# A nanobody interface on a DUF302 protein

The binder covers one face of a helix and part of a nearby strand on its target, a DUF302 domain-containing protein from unclassified Thermoplasmatales. All structures and binding outcomes here come from computation, and none is an experimental measurement.

Target sequence: MPDGLYYREFASPFEKVLEDVKSKLVDSGFTVFAVIDHRKAAASVGMDMFPATVIIFGNPAGGTNLMKESPTMAIDMPSRILVLGNGATKVFFNKMEYVKERHSPGEKSEIGSKFDLKVIGLLESLA

Starting nanobody (VHH) sequence: QVQLVESGGGLVQAGGSLRLSCAASESILNYKVMGWFRQAPGPEREFVATILTKQPITYYRNSVKGRFTISRDNAKNTVYLQMNNMKPEDTAVYYCAAFLDYETVYDGDGAYWGQGTQVTVSS

This is the structural model for those sequences.
Amino acid sequence: MPDGLYYREFASPFEKVLEDVKSKLVDSGFTVFAVIDHRKAAASVGMDMFPATVIIFGNPAGGTNLMKESPTMAIDMPSRILVLGNGATKVFFNKMEYVKERHSPGEKSEIGSKFDLKVIGLLESLA
Amino acid sequence: QVQLVESGGGLVQAGGSLRLSCAASESILNYKVMGWFRQAPGPEREFVATILTKQPITYYRNSVKGRFTISRDNAKNTVYLQMNNMKPEDTAVYYCAAFLDYETVYDGDGAYWGQGTQVTVSS
Repeated sequence: MPDGLYYREFASPFEKVLEDVKSKLVDSGFTVFAVIDHRKAAASVGMDMFPATVIIFGNPAGGTNLMKESPTMAIDMPSRILVLGNGATKVFFNKMEYVKERHSPGEKSEIGSKFDLKVIGLLESLA
Repeated sequence: QVQLVESGGGLVQAGGSLRLSCAASESILNYKVMGWFRQAPGPEREFVATILTKQPITYYRNSVKGRFTISRDNAKNTVYLQMNNMKPEDTAVYYCAAFLDYETVYDGDGAYWGQGTQVTVSS
């Protein structure tokens, strides 16, 4: 397991999990900025790919404060969730505390871990 | 209601080590997050370390990263805090906590607390 990832496996099919995650993020007050469909991108150049979709999401209020303290954070923001359909459906979350450590080692704020626990709680609430 | 009992506190010289234990009266899997907090003289408990009960995910206060390690033994319903390279500023009463909710961990809402164990680091 790569460093900095949260992971959960789901029994539901890929398309249901993808929609549930997107809906739950919006219902929880996050903005979904982009959805990157790697399978669709592969198909556009004639290549096969398992389902792999990245949801780029965040909360501008919290994100702005982090970027003002460490401007290079902007290269790694906003946050990302991967929904993966290679076998069982899996959801990966790119933890903000890990990303923060890259840009601001020794930073004292709990903003990253608070954000991570909110997203983990949201993902754990899915059936 | 869970009962949490801390042990392993005491006096240690600066640079030394202590291991705290927190025994839970029921399965720690009934909770989302277990954690260690501490209170030096002053009004507020401060976050030290947290661990999720169902995933190997931990978070640490920055001043203890690399020195302290939180771990758990789900079969024994016990959470540990290994404290190495201790400093006088680590002197505090250390509390074990159990949380039913991820979002309130740092606010203390909905937490179940132990009685605390005194840790004193002499210079």

Numbering is sequential along each chain, not by an antibody scheme. The target helix presents nonpolar L117 and I120 among polar S113, K114, D116 and E124, while the strand presents Y6, Y7 and R8. The binder meets this surface mainly through its CDR2 and CDR3 loops. Each variant is compared with the parent sequence, meaning the best design up to that point.

## CDR3 and the helix face

Y102E/Y106A replaces two CDR3 tyrosines. Y102 lies against target L117, I120, G121 and E124, while Y106 touches target E110, S113, K114 and L117 and hydrogen-bonds to S113. Predicted binding deteriorates sharply versus the parent sequence, and no reliable complex emerges. Removing both rings probably strips too much cover from the helix, although their contributions cannot be separated.

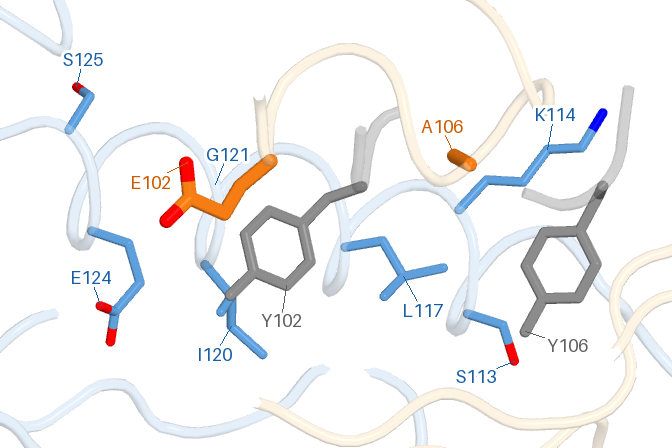
Y102E/Y106A near target S113, K114, L117, I120 and E124, with old side chains in gray, new ones in orange and target residues in blue. Here and below, any dashes link polar atoms that lie close in one sampled model; some don't hold up in repeat predictions, and the text doesn't count them.

Y106H alone puts a smaller ring in place of the tyrosine that spans target E110 to L117. Against the parent sequence, the predicted advantage goes to the variant, which is carried forward. H106 touches only target L117, and binder N62 and V105 lose contacts with target G106 and L117, respectively. The contacts do not explain the gain, but the tyrosine's hydrogen bond appears dispensable.

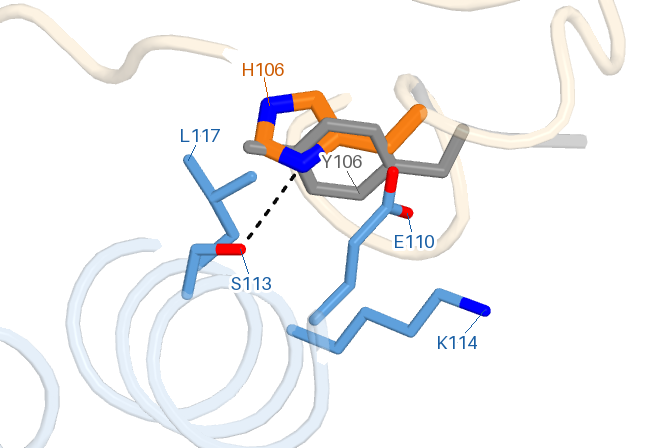
Y106H beside target E110, S113, K114 and L117.

## CDR2 between strand and helix

L52F/Q55R/I57L/H106F changes three CDR2 residues and one in CDR3. Beforehand, L52 touches target I120, Q55 hydrogen-bonds to target E124, I57 rests on target Y6 and H106 on target L117. The variant gains substantial predicted affinity and becomes the parent sequence.

R55 now links both target elements, hydrogen-bonding to the Y7 backbone and forming a salt bridge with E124, while lying against the like-charged R8. F52 and L57 each add contact with target E124, and F106 covers target K114, L117 and K118. Broader packing and the new charge pair plausibly both help, but no single mutation can be credited.

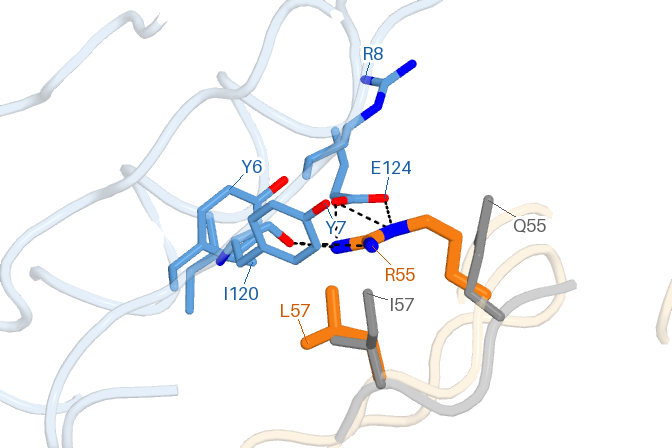
Q55R/I57L near target Y6, Y7, R8, I120 and E124, with the old binder superposed on the new pose.

F52I/F106S removes two of the new rings, one on target I120 and E124, the other on target K114, L117 and K118. Modelled binding holds about steady, and the parent sequence is retained. I52 touches only target E124, S106 still reaches target L117 and K118, and binder L57 loses target E124. Neither ring appears essential in this background.

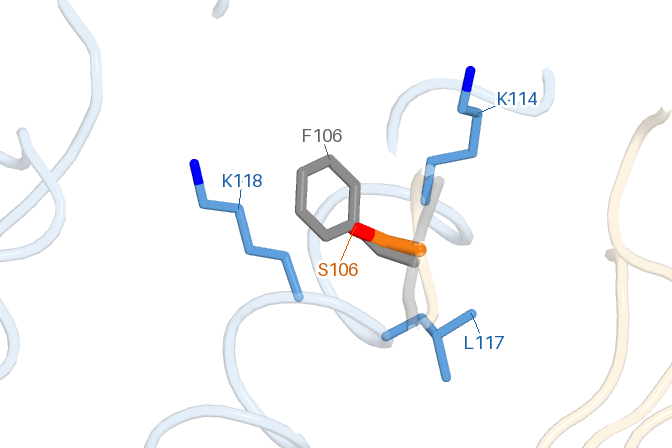
F106S beside target K114, L117 and K118.

R55V places a short, branched side chain where the CDR2 arginine contacts target Y7, R8 and E124. The predicted advantage lies with the parent sequence by a wide margin, and the variant has no dependable pose. Valine can supply neither the side-chain hydrogen bond nor the salt bridge, which likely accounts for the loss.

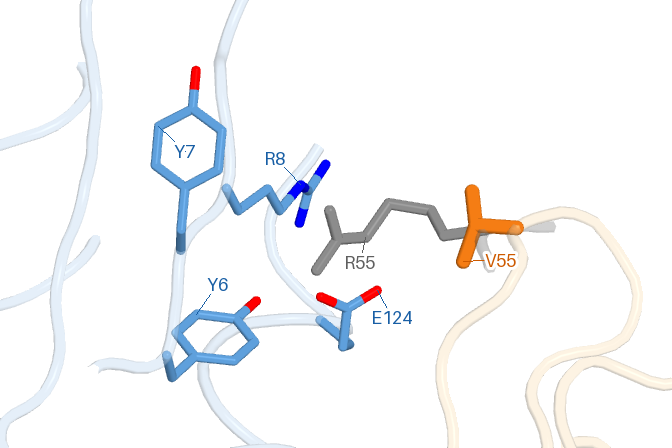
R55V near target Y6, Y7, R8 and E124, with the variant superposed on the earlier pose.

P56G/F99I alters a residue in CDR2 and another in CDR3, neither in steady contact with the target. The variant gains predicted affinity and becomes the parent sequence. The new residues also make no steady contact. Elsewhere, binder F52 reaches target L117, binder K54 approaches the like-charged target R8, and binder N62 loses a hydrogen bond to the target E107 backbone. An indirect effect on loop shape is plausible, since glycine frees a backbone that proline constrains, but either mutation could be responsible.

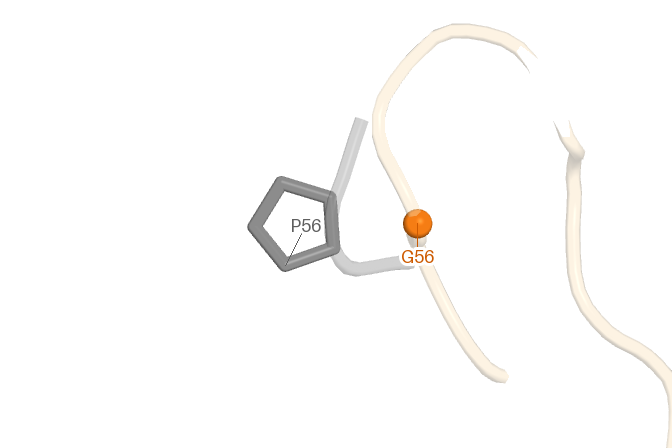
P56G, with no target residue close enough to be drawn.

## Aromatic residues along the helix

T50W/R55T/Y59I/F106K combines three CDR2 mutations with one in CDR3. T50 only grazes target L117, R55 links target Y7 and E124, and F106 covers target S113, K114 and L117. Y59 lies across target S113, D116, L117 and I120, hydrogen-bonding to D116. Computed binding deteriorates greatly, with no reliable docking. Losing the arginine might suffice, though the variant also removes two rings from the helix and brings a lysine near target K114.

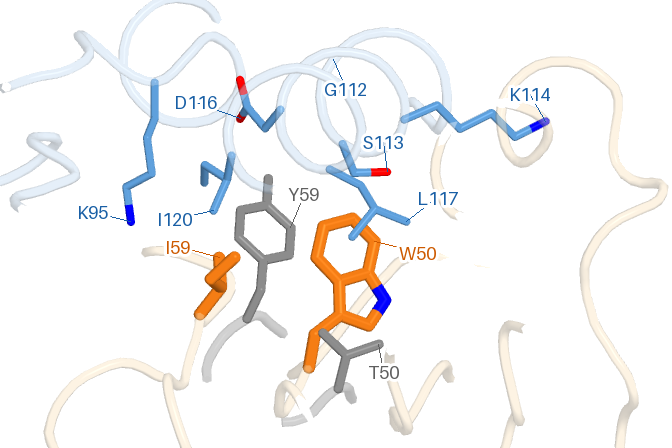
Y59I/T50W near target S113, K114, D116, L117 and I120.

F52H/Y59F/Y102F/F106Y swaps four rings for other rings. In the parent sequence, F52 covers target L117, I120 and E124, Y59 bonds to target D116, Y102 lies on target G121, E124 and S125, and F106 spans target S113, K114 and L117. The prediction strongly favors the parent sequence.

The pose shifts, and H52 retains only target E124. F59, lacking the hydroxyl, loses target D116 and S113, while Y106 also loses S113. F102 keeps the tyrosine's contacts. Reduced nonpolar cover at binder position 52 and the missing hydrogen bond are likely contributors, though neither is isolated.

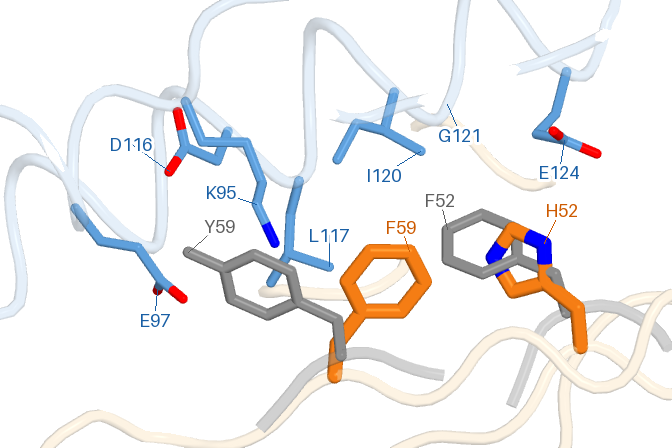
Y59F/F52H near target D116, L117, I120 and E124.

Y102N shrinks the CDR3 residue lying over target G121, E124 and S125. The variant loses much of its predicted affinity. N102 touches only target G121, hydrogen-bonding to its backbone, and new contacts elsewhere, including a salt bridge from binder D107 to target K114, do not compensate. Glycine leaves a flat patch on a helix, which a broad ring probably covers better than a small amide.

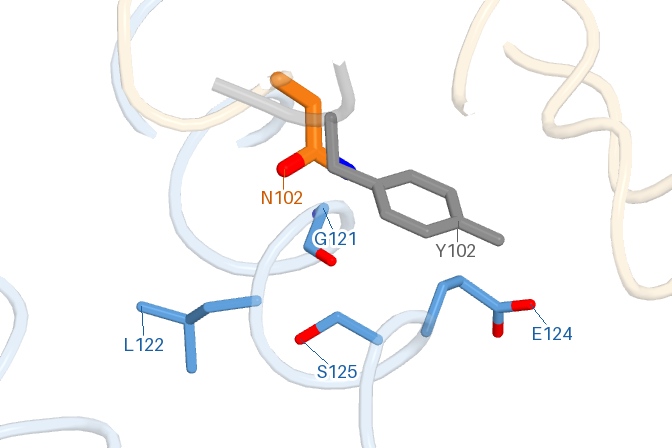
Y102N beside target G121, L122, E124 and S125.

F52T/R55Y/Y59R/F106W replaces the three rings around target L117 and the arginine paired with target E124. Predicted binding falls far below that of the parent sequence, and no trustworthy pose results. The salt bridge and much of the nonpolar cover are probably lost together, so the result says little about tryptophan at binder position 106.

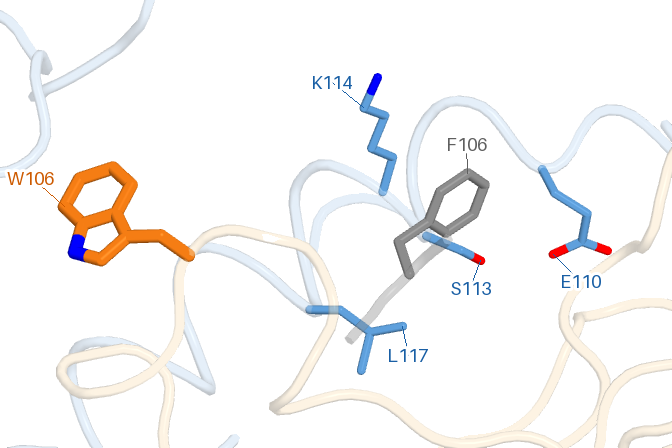
F106W near target E110, S113, K114 and L117, with the variant superposed on the earlier pose.

## Contacts around target L117 and E124

V105P introduces proline at a CDR3 position that touches target L117. The modelled advantage goes to the parent sequence. P105 makes no steady contact, neighboring F106 loses target S113 and K114, and binder R61 loses its packing on target E110, although a few contacts form elsewhere. Because Y106H gives up the V105 contact without penalty, a change in loop shape is the likelier cause.

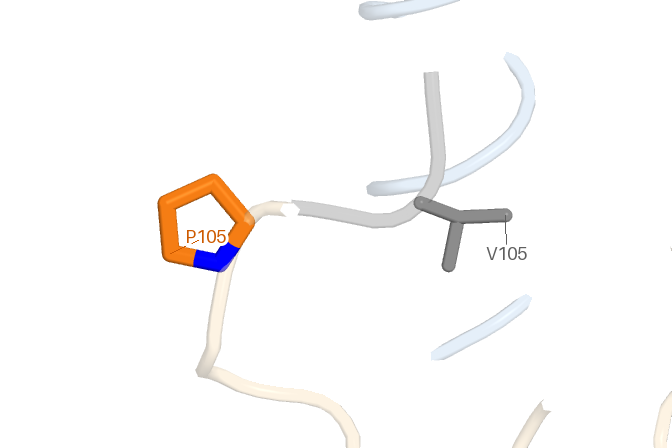
V105P, with the old binder superposed on the new pose and no target residue close enough to be drawn.

R55W puts a large ring in place of the arginine that reaches target Y7, R8 and E124. The variant loses affinity heavily in the prediction and finds no reliable placement. With both valine and tryptophan disfavored, the site probably calls for a flexible polar side chain that can engage target E124, which bulk alone cannot replace.

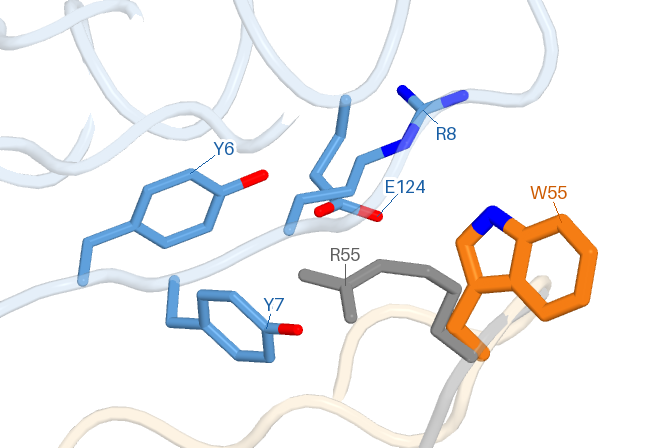
R55W beside target Y6, Y7, R8 and E124.

F106Q substitutes an amide for the CDR3 ring on target S113, K114 and L117. Computed binding deteriorates versus the parent sequence. Q106 touches target L117 and K118, while binder F47 picks up target K114. Lost ring packing may contribute, but serine makes the same contacts in F52I/F106S without a clear penalty, so the contacts do not fully explain the result.

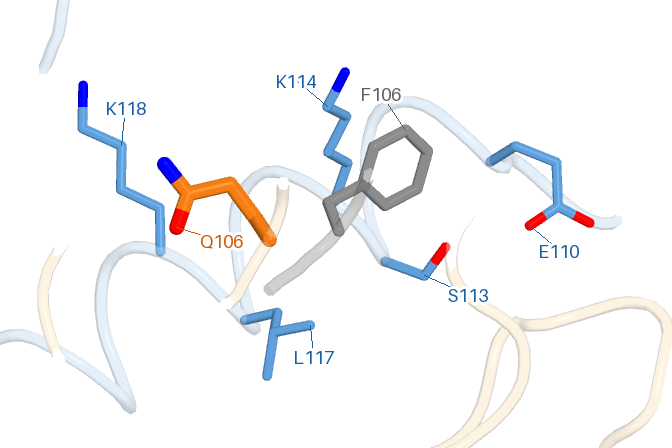
F106Q beside target E110, S113, K114, L117 and K118.

R55D/Y59H/Y102K/F106Q changes the arginine at target E124 and the rings on target D116, G121 and L117, respectively. The parent sequence holds a large predicted advantage, and the variant yields no credible complex. Aspartate would likely repel target E124, but F106Q is already unfavorable alone and both tyrosines are also gone.

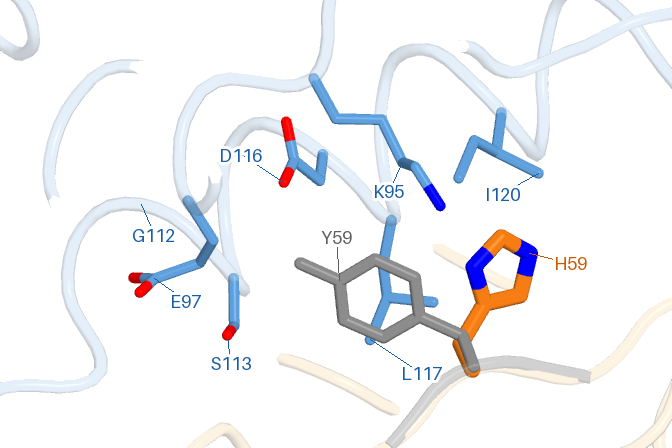
Y59H near target S113, D116, L117 and I120, with the variant superposed on the earlier pose.

F52Q makes the CDR2 residue over target L117, I120 and E124 polar. The variant loses a great deal of predicted affinity and has no dependable pose. Since leucine and isoleucine both support a modelled complex in earlier backgrounds, nonpolar character probably matters more here than the ring itself.

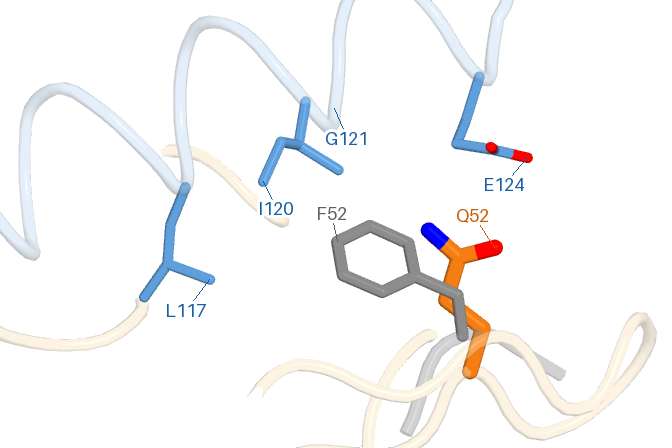
F52Q beside target L117, I120, G121 and E124.

F52L/R55Y/G56P/D107S restores two starting residues and changes two others. F52 covers target L117, I120 and E124, R55 links target Y7 and E124, and G56 and D107 make no steady contact. Predicted binding deteriorates sharply versus the parent sequence. In a shifted pose, L52 keeps target L117 and I120, but Y55 touches only target Y6, which binder L57 no longer reaches. P56 and S107 make no steady contact. Loss of the arginine's polar links is a likely contributor, though the mutations are not separated.

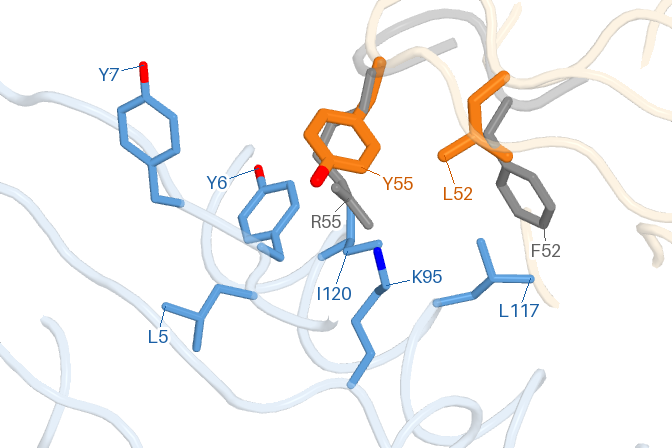
R55Y/F52L near target Y6, Y7, L117 and I120, with the old binder superposed on the new pose.

## The interface as a whole

The best design overall is the one produced by P56G/F99I, which differs from the start by L52F/Q55R/P56G/I57L/F99I/Y106F. Its predicted binding is far better than that of the start, and its interface is modelled with confidence. Beyond the loops, framework F47 rests on target S113 and L117, R61 forms a salt bridge with target E110, and N62 and S63 make backbone hydrogen bonds with that same glutamate.

Final sequence: QVQLVESGGGLVQAGGSLRLSCAASESILNYKVMGWFRQAPGPEREFVATIFTKRGLTYYRNSVKGRFTISRDNAKNTVYLQMNNMKPEDTAVYYCAAILDYETVFDGDGAYWGQGTQVTVSS

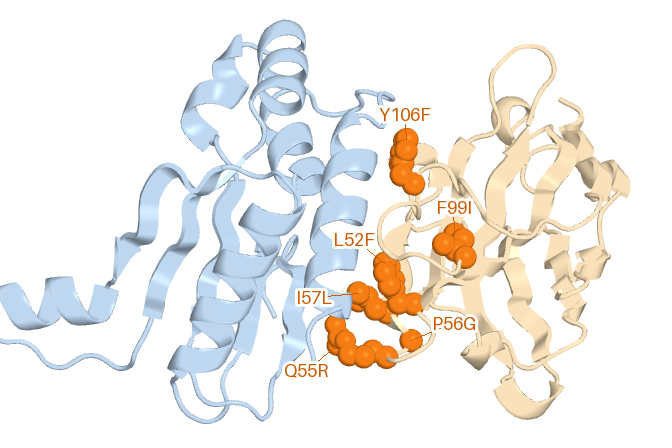
The whole final complex, with the target in pale blue, the binder in pale orange and side chains that differ from the start as orange spheres.

The predictions favor a binder that covers target L117 and I120 with nonpolar groups and meets the surrounding acidic residues with polar partners. On the binder, that means a hydrophobic residue at 52, arginine at 55 to link target E124 and the Y7 backbone, and a broad ring at 102 over target G121. Tyrosine at 59 combines helix packing with a hydrogen bond to target D116, although it is never varied alone. Position 106 is more permissive, with phenylalanine preferred to glutamine and histidine to tyrosine. L57, G56 and I99 are supported only as parts of combined changes.

The predictions disfavor glutamine at binder position 52, nonpolar replacements at 55, a small amide at 102 and proline at 105, as well as replacing several of the main contact residues at once.